# Substitutions in a minibinder against a Neisseria ArsR family regulator

The target was an ArsR family transcriptional regulator from Neisseria.

Target sequence: MMEDLFAKCNEAVAFLKLLANTNRLAVLCTLLDQRRNVTELAEMTGLPQAATSSQLALLREAGLVNCEVRHRERLYYIADGRVSETIQLLHMFFCVNDNNINDNISD

Starting binder sequence: MSEEARKKIEEIAEEMKEPMEILKERLGDKSFEEKFPYYAGGALLGLSMAKEMGLSEENRKELLKRLVKAMKEKMQ

Backbone model:
Amino acid sequence: MMEDLFAKCNEAVAFLKLLANTNRLAVLCTLLDQRRNVTELAEMTGLPQAATSSQLALLREAGLVNCEVRHRERLYYIADGRVSETIQLLHMFFCVNDNNINDNISD
Amino acid sequence: MSEEARKKIEEIAEEMKEPMEILKERLGDKSFEEKFPYYAGGALLGLSMAKEMGLSEENRKELLKRLVKAMKEKMQ
Repeated sequence: MMEDLFAKCNEAVAFLKLLANTNRLAVLCTLLDQRRNVTELAEMTGLPQAATSSQLALLREAGLVNCEVRHRERLYYIADGRVSETIQLLHMFFCVNDNNINDNISD
Repeated sequence: MSEEARKKIEEIAEEMKEPMEILKERLGDKSFEEKFPYYAGGALLGLSMAKEMGLSEENRKELLKRLVKAMKEKMQ
């Protein structure tokens, strides 16, 4: 039991470290509601397109996002359900309290 | 939410009480930066259990709300 708990927590910590980057989180947040191409992601995050492409490559290599070709464009999407759950956790922990104060999120 | 989903949420929340206490005991007075990933990992573990029990995405959101509340209480 206790060995299982900490082994699973270490896996979760490793996963959280993959998300521990402002640019990476920004890209993932814009993918929560729909699939998007790199141009849309760059516009929505305010990142240069080259930086957005680099983050998408890292996320794809890690298995957190994937892409599909539709109508001659590449659409990215979240490929690991733990991403959305982790972002929801962060939102609930940092941005919402039990008094319904919401100071920085429009989902 | 169905009665079956509510019972599963309560079962998981109850099962997570001991792990959260173990985390609190082991992490003690460590900094927030050292503690938070472990508590977040514990909450994500609870969600993994919910997925294996077949809870829908919406019901897993409700469970997560309860787990985050427990996190906040233990990290105070």

All structures and effects on binding described here came from computation, and none was measured.

## 1. F36H and L45R

Both substitutions lay in binder helix 2, where F36 contacted target L90, F93 and F94, and L45 contacted target K8. The mutant was predicted to weaken binding greatly and was discarded. It could not be placed reliably on the target. Histidine may have suited the hydrophobic patch poorly, or arginine may have been repelled by target K8.

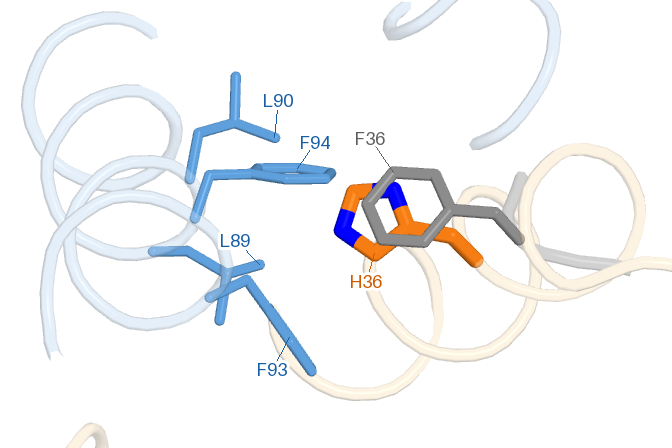
F36H near target L89, L90, F93 and F94, with the old side chain in gray, the new one in orange and target residues in blue. The close-ups each come from a single predicted structure, whose polar contacts are dashed; some don't hold up in repeat predictions, and the text doesn't count them.

## 2. Y38Q and G42V

In binder helix 2, Y38 lay against target C9 and V13 and hydrogen-bonded to target N10, while G42 only grazed C9. Predicted binding was essentially unchanged, and the parent sequence was retained. Q38 merely brushed target N10 and V13, whereas V42 now met C9, so a gain may have offset a loss.

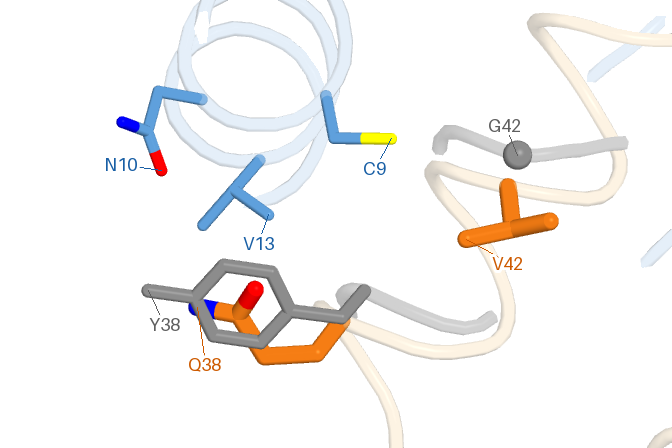
Y38Q and G42V beside target C9, N10 and V13.

## 3. R60N and L64D

R60, in binder helix 3, formed a salt bridge with target E85, and nearby L64 rested against target Q88, L89 and M92. Together the substitutions were predicted to weaken binding severely and were dropped. No dependable complex emerged. Removing a charge pair and pressing a short, acidic side chain against hydrophobic residues could each have contributed.

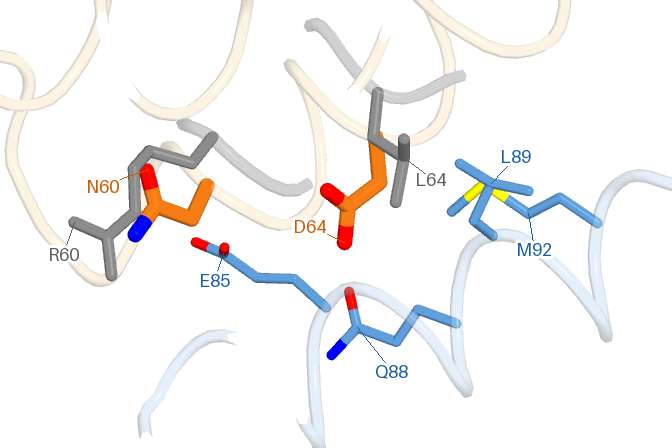
R60N and L64D overlaid on the parent pose, with target E85, Q88, L89 and M92.

## 4. F36V, L44N, L45Y and K69N

In binder helix 2, F36 touched target L90, F93 and F94, L44 touched target E85 and L89, and L45 touched target K8. K69 in helix 3 had no persistent partner. A large predicted weakening of binding ruled this mutant out, and its placement was uncertain. F36V and L44N both removed hydrophobic surface, a plausible but unisolated cause.

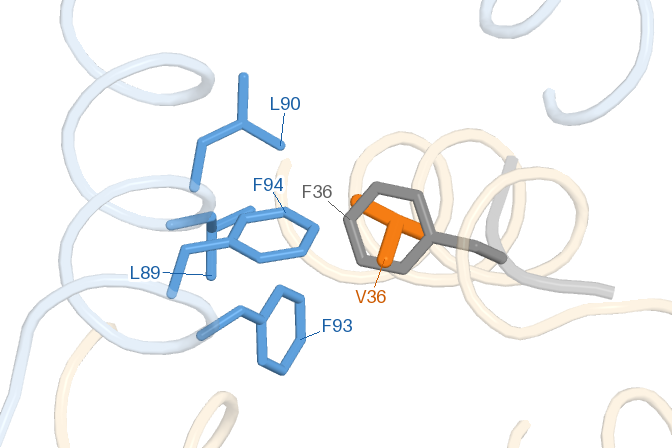
F36V near target L89, L90, F93 and F94.

## 5. P19R, K51E, K61S and L64I

P19 in binder helix 1 contacted target L5, and K51 in helix 2 paired with target E85. In helix 3, K61 touched target Q88, and L64 touched target Q88, L89 and M92. The combination was predicted to weaken binding and was not kept.

R19 still reached target L5, S61 hydrogen-bonded to target Q88, and I64 added target E85 to its contacts, but E51 lost the salt bridge. Binder I22 left target F6, while binder A40 and L44 left target L89, with L44 gaining target T86. This looser hydrophobic packing may have been responsible.

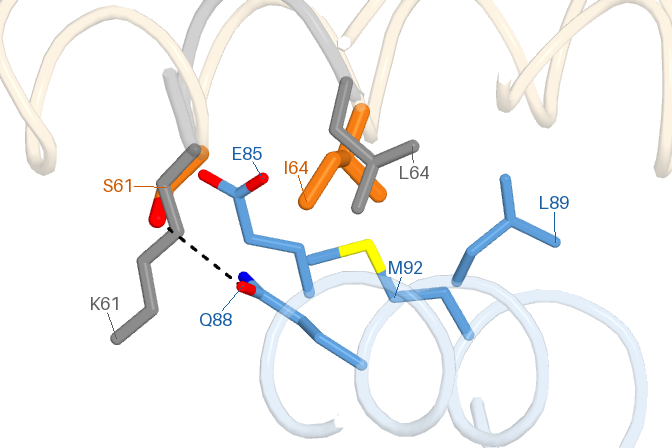
K61S and L64I with target E85, Q88, L89 and M92.

## 6. P37E, L45V, L47Q and K51R

Along binder helix 2, P37 contacted target V13 and L45 contacted target K8, while L47 leaned on target E85 and K51 formed a salt bridge with it. This mutant was predicted to strengthen binding and became the parent sequence.

E37 lay against target K17, and V45 reached both K8 and C9 of the target. Q47 added a hydrogen bond to target E85, and R51 preserved the salt bridge. An amide probably suited that carboxylate better than leucine had, although no substitution could be credited alone.

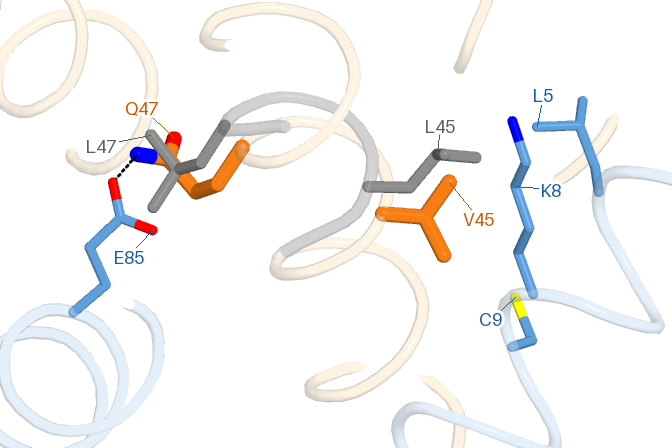
L45V and L47Q with target L5, K8, C9 and E85.

## 7. P19L and G42A

In the new parent sequence, P19 of binder helix 1 touched target M2 and L5, and G42 of helix 2 skimmed target C9. The pair was predicted to strengthen binding, and both were carried forward.

L19 contacted target M2 and F6, binder E15 and M16 gained target L5, and A42 remained marginal to target C9. Leucine and alanine favor helices more than proline and glycine do, which may have helped helix 1 settle against the target's hydrophobic N-terminus.

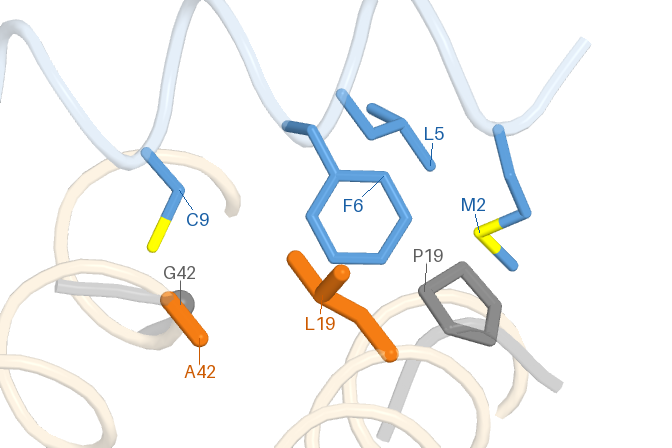
P19L and G42A near target M2, L5, F6 and C9.

## 8. A40Q and L64R

A40 in binder helix 2 touched target L89, and L64 in helix 3 touched target Q88, L89 and M92. These substitutions made no appreciable difference to predicted binding and were not adopted.

Q40 reached target L16 and L90. R64 kept leucine's contacts, presumably through its long aliphatic stem, and hydrogen-bonded to target Q88. Binder E37 gained target V13. These gains may have been cancelled as binder F32 left target F94 and binder Q47 and R60 lost their polar bonds to target E85.

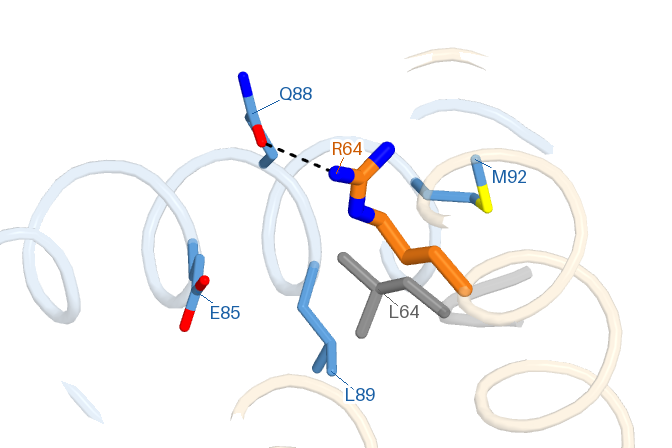
L64R with target E85, Q88, L89 and M92.

## 9. E15F, A40E, G41V and K72Y

E15 in binder helix 1 contacted target L5. In helix 2, A40 contacted target L89, and G41 lightly touched target C9, A12, V13 and L16. K72 in helix 3 lay against target F93 and hydrogen-bonded to the backbone of target M92 and V96.

The mutant was predicted to weaken binding drastically and was rejected. With no trustworthy pose, the possible causes included an acid beside target L89, crowding at binder position 41 and loss of the lysine's hydrogen bonds.

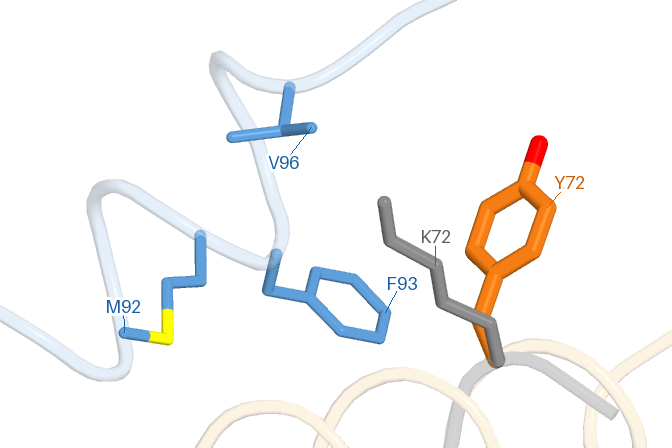
K72Y overlaid on the parent pose, with target M92, F93 and V96.

## 10. E18Y and Y38L

E18 in binder helix 1 had no lasting target contact, and Y38 in helix 2 rested on target V13. Binding was predicted to stay about the same, so the parent sequence stood.

Y18 met target M2, while L38 only skirted target C9, N10 and V13. Binder E37 formed a salt bridge with target K17, and binder L44 exchanged target L16 for T86. As in mutant 2, the ring at position 38 appeared replaceable.

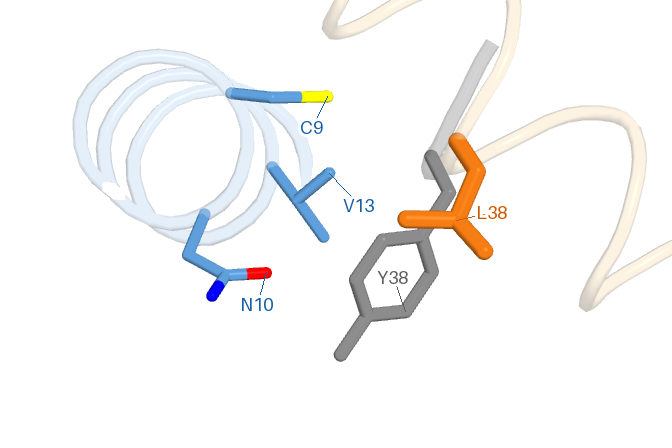
Y38L beside target C9, N10 and V13.

## 11. A40D and K72V

Binder A40 faced target L89 from helix 2. From helix 3, K72 contacted target F93 and bonded to the backbone of target M92 and V96. The substitutions were predicted to weaken binding sharply and were set aside.

The binding mode was again unresolved. Like mutant 9, this one combined an acid at position 40 with loss of the lysine, leaving the two effects inseparable. Since glutamine had been tolerated at 40, any penalty there more likely reflected charge than size.

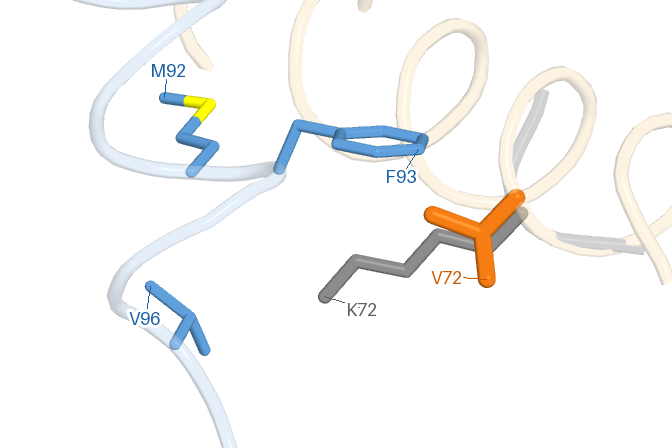
K72V overlaid on the parent pose, with target M92, F93 and V96.

## 12. Q47P and K61F

Q47 in binder helix 2 contacted and hydrogen-bonded to target E85, and K61 in helix 3 touched target M92. Predicted binding weakened greatly, and neither was retained. The model gave no credible arrangement of the two chains. Proline could not supply glutamine's hydrogen bond and may have distorted the helix, although the phenylalanine could also have contributed.

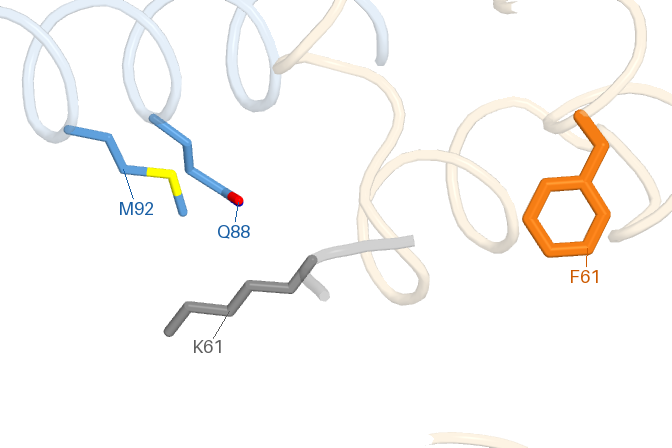
K61F overlaid on the parent pose, with target Q88 and M92.

## 13. V45H and K61R

V45 in binder helix 2 sat against target K8 and C9, and K61 in helix 3 against target M92. This pair was predicted to weaken binding, leaving the parent sequence in place.

H45 kept only target K8, and R61 made glancing contact with target Q88 and M92. Binder M16 lost target L5, and binder L44 traded target L16 for T86. Binder E37 gained target L16 and a salt bridge to K17, apparently without compensating. The larger, polar histidine may have fitted less snugly than valine.

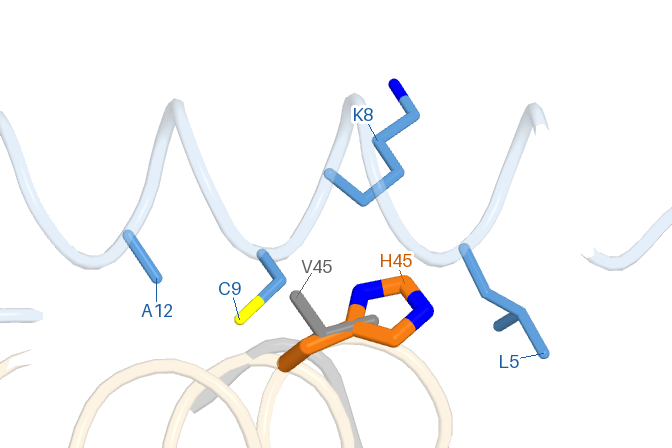
V45H with target L5, K8, C9 and A12.

## 14. I22V and F32H

I22 in binder helix 1 touched target M2 and F6, and F32 in helix 2 touched target F93 and F94. The mutant left predicted binding effectively unaltered and was not pursued. V22 retained only target F6, H32 had no stable partner, and binder L44 gained target T86. The lost contacts therefore seemed dispensable.

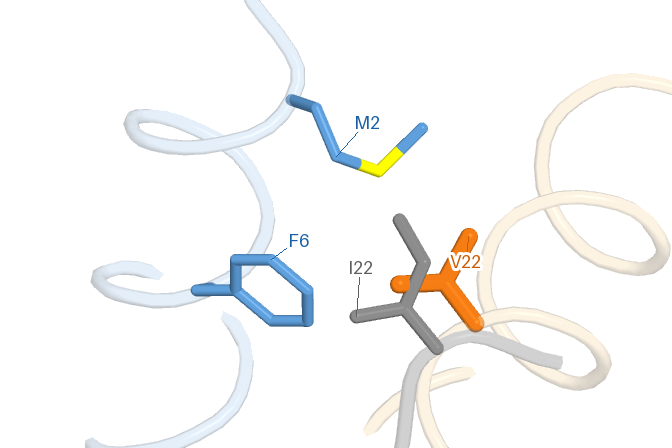
I22V with target M2 and F6.

## 15. E37I and R51E

In binder helix 2, E37 contacted target K17, and R51 formed a salt bridge with target E85. The substitutions were predicted to strengthen binding and entered the parent sequence.

I37 spanned target V13, L16 and K17. E51 made no consistent contact, and binder L44 lost target L89. Isoleucine's wider hydrophobic coverage was the likeliest benefit, though it was not tested alone. The salt bridge appeared unnecessary here, so its loss need not have explained mutant 5.

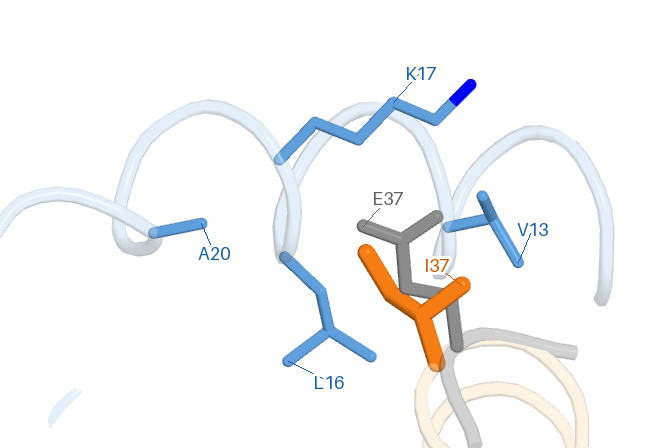
E37I with target V13, L16, K17 and A20.

## 16. V45L and K65E

Binder V45 contacted target K8 and C9 from helix 2, and K65 contacted target M92 from helix 3. Weaker binding was predicted, and the mutant was discarded.

L45 added target L5, and E65 still touched target M92. Binder L19 gained target C9 and binder L44 gained target E85 and L89, while binder E18 lost target M2. These mostly expanded contacts did not explain the result.

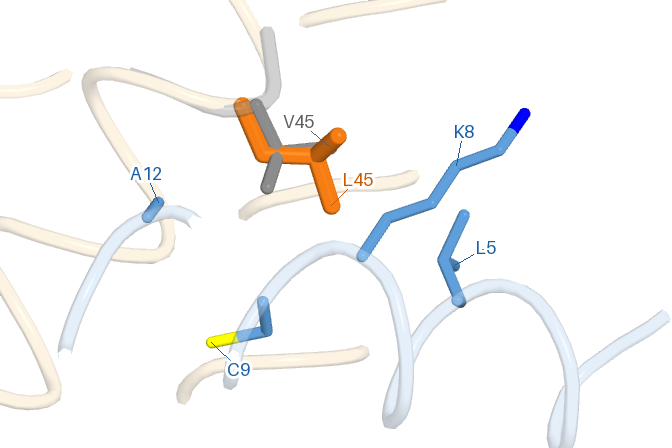
V45L with target L5, K8, C9 and A12.

## 17. L19M and V68Y

L19 in binder helix 1 touched target F6, and V68 in helix 3 nestled among target L89, M92, F93 and I101. The two were predicted to weaken binding substantially and were not carried forward.

M19 spread across target M2, L5, F6 and C9. Y68 hydrogen-bonded to the backbone of target M92 but lost I101. Binder K72 lost its backbone bonds to target M92 and V96, and binder A40 left target L89. The bulky tyrosine may have displaced its neighbors.

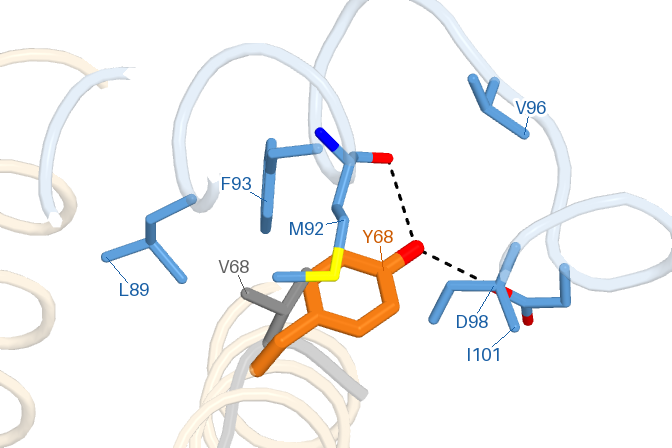
V68Y with target L89, M92, F93, V96, D98 and I101.

## 18. F36Y and K69S

F36 in binder helix 2 contacted target L90, F93 and F94, and K69 in helix 3 lay at the fringe of target I101 and N102. The mutant was predicted to weaken binding markedly and was rejected.

Y36 kept the same partners, while S69 disengaged. Binder F32 lost target F94, and target L89 exchanged binder V68 for L44. The added hydroxyl may have been poorly accommodated in this hydrophobic patch, though K69S could not be excluded.

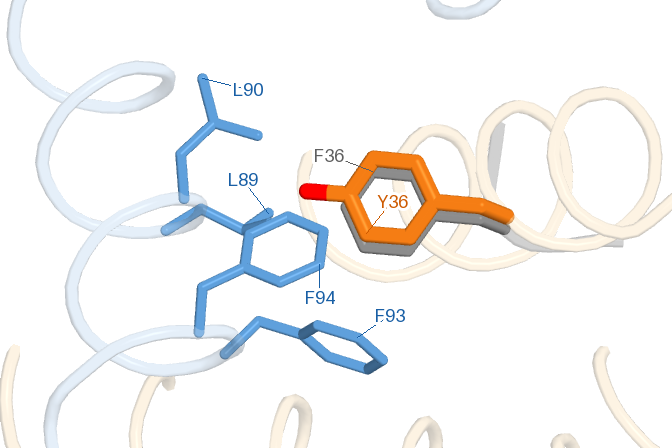
F36Y with target L89, L90, F93 and F94.

## Final design and interface preferences

Mutant 15 was the best design overall, with far stronger predicted binding than the start. It carried P19L, P37I, G42A, L45V, L47Q and K51E.

Final binder sequence: MSEEARKKIEEIAEEMKELMEILKERLGDKSFEEKFIYYAGAALVGQSMAEEMGLSEENRKELLKRLVKAMKEKMQ

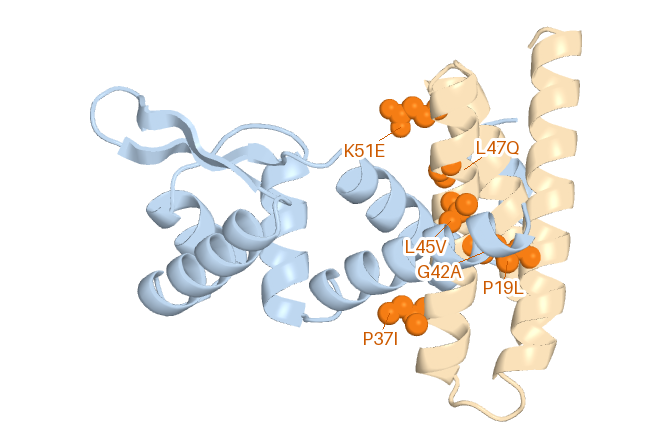
The final complex, with the target in pale blue, the binder in pale orange and side chains differing from the start as orange spheres.

The predictions favored hydrophobic coverage of target L89, L90, M92, F93 and F94 by binder F36, A40, L64, V68, M71 and M75. Every mutant replacing F36 fared much worse, although each carried other substitutions. On the target's N-terminal helix, they favored aliphatic side chains: binder L19 against target F6, V45 against target K8 and C9, and I37 against target V13, L16 and K17.

The favored polar contacts were binder Q47 and R60 with target E85, and binder K72 with the backbone of target M92, F93 and V96 and the side chain of D98. Binder positions 18, 22, 32, 38 and 51 appeared more permissive. With the caveat that substitutions were always combined, the predictions argued against acids at binder positions 40 and 64, larger side chains at 45 and 68, proline at 47 and removal of K72.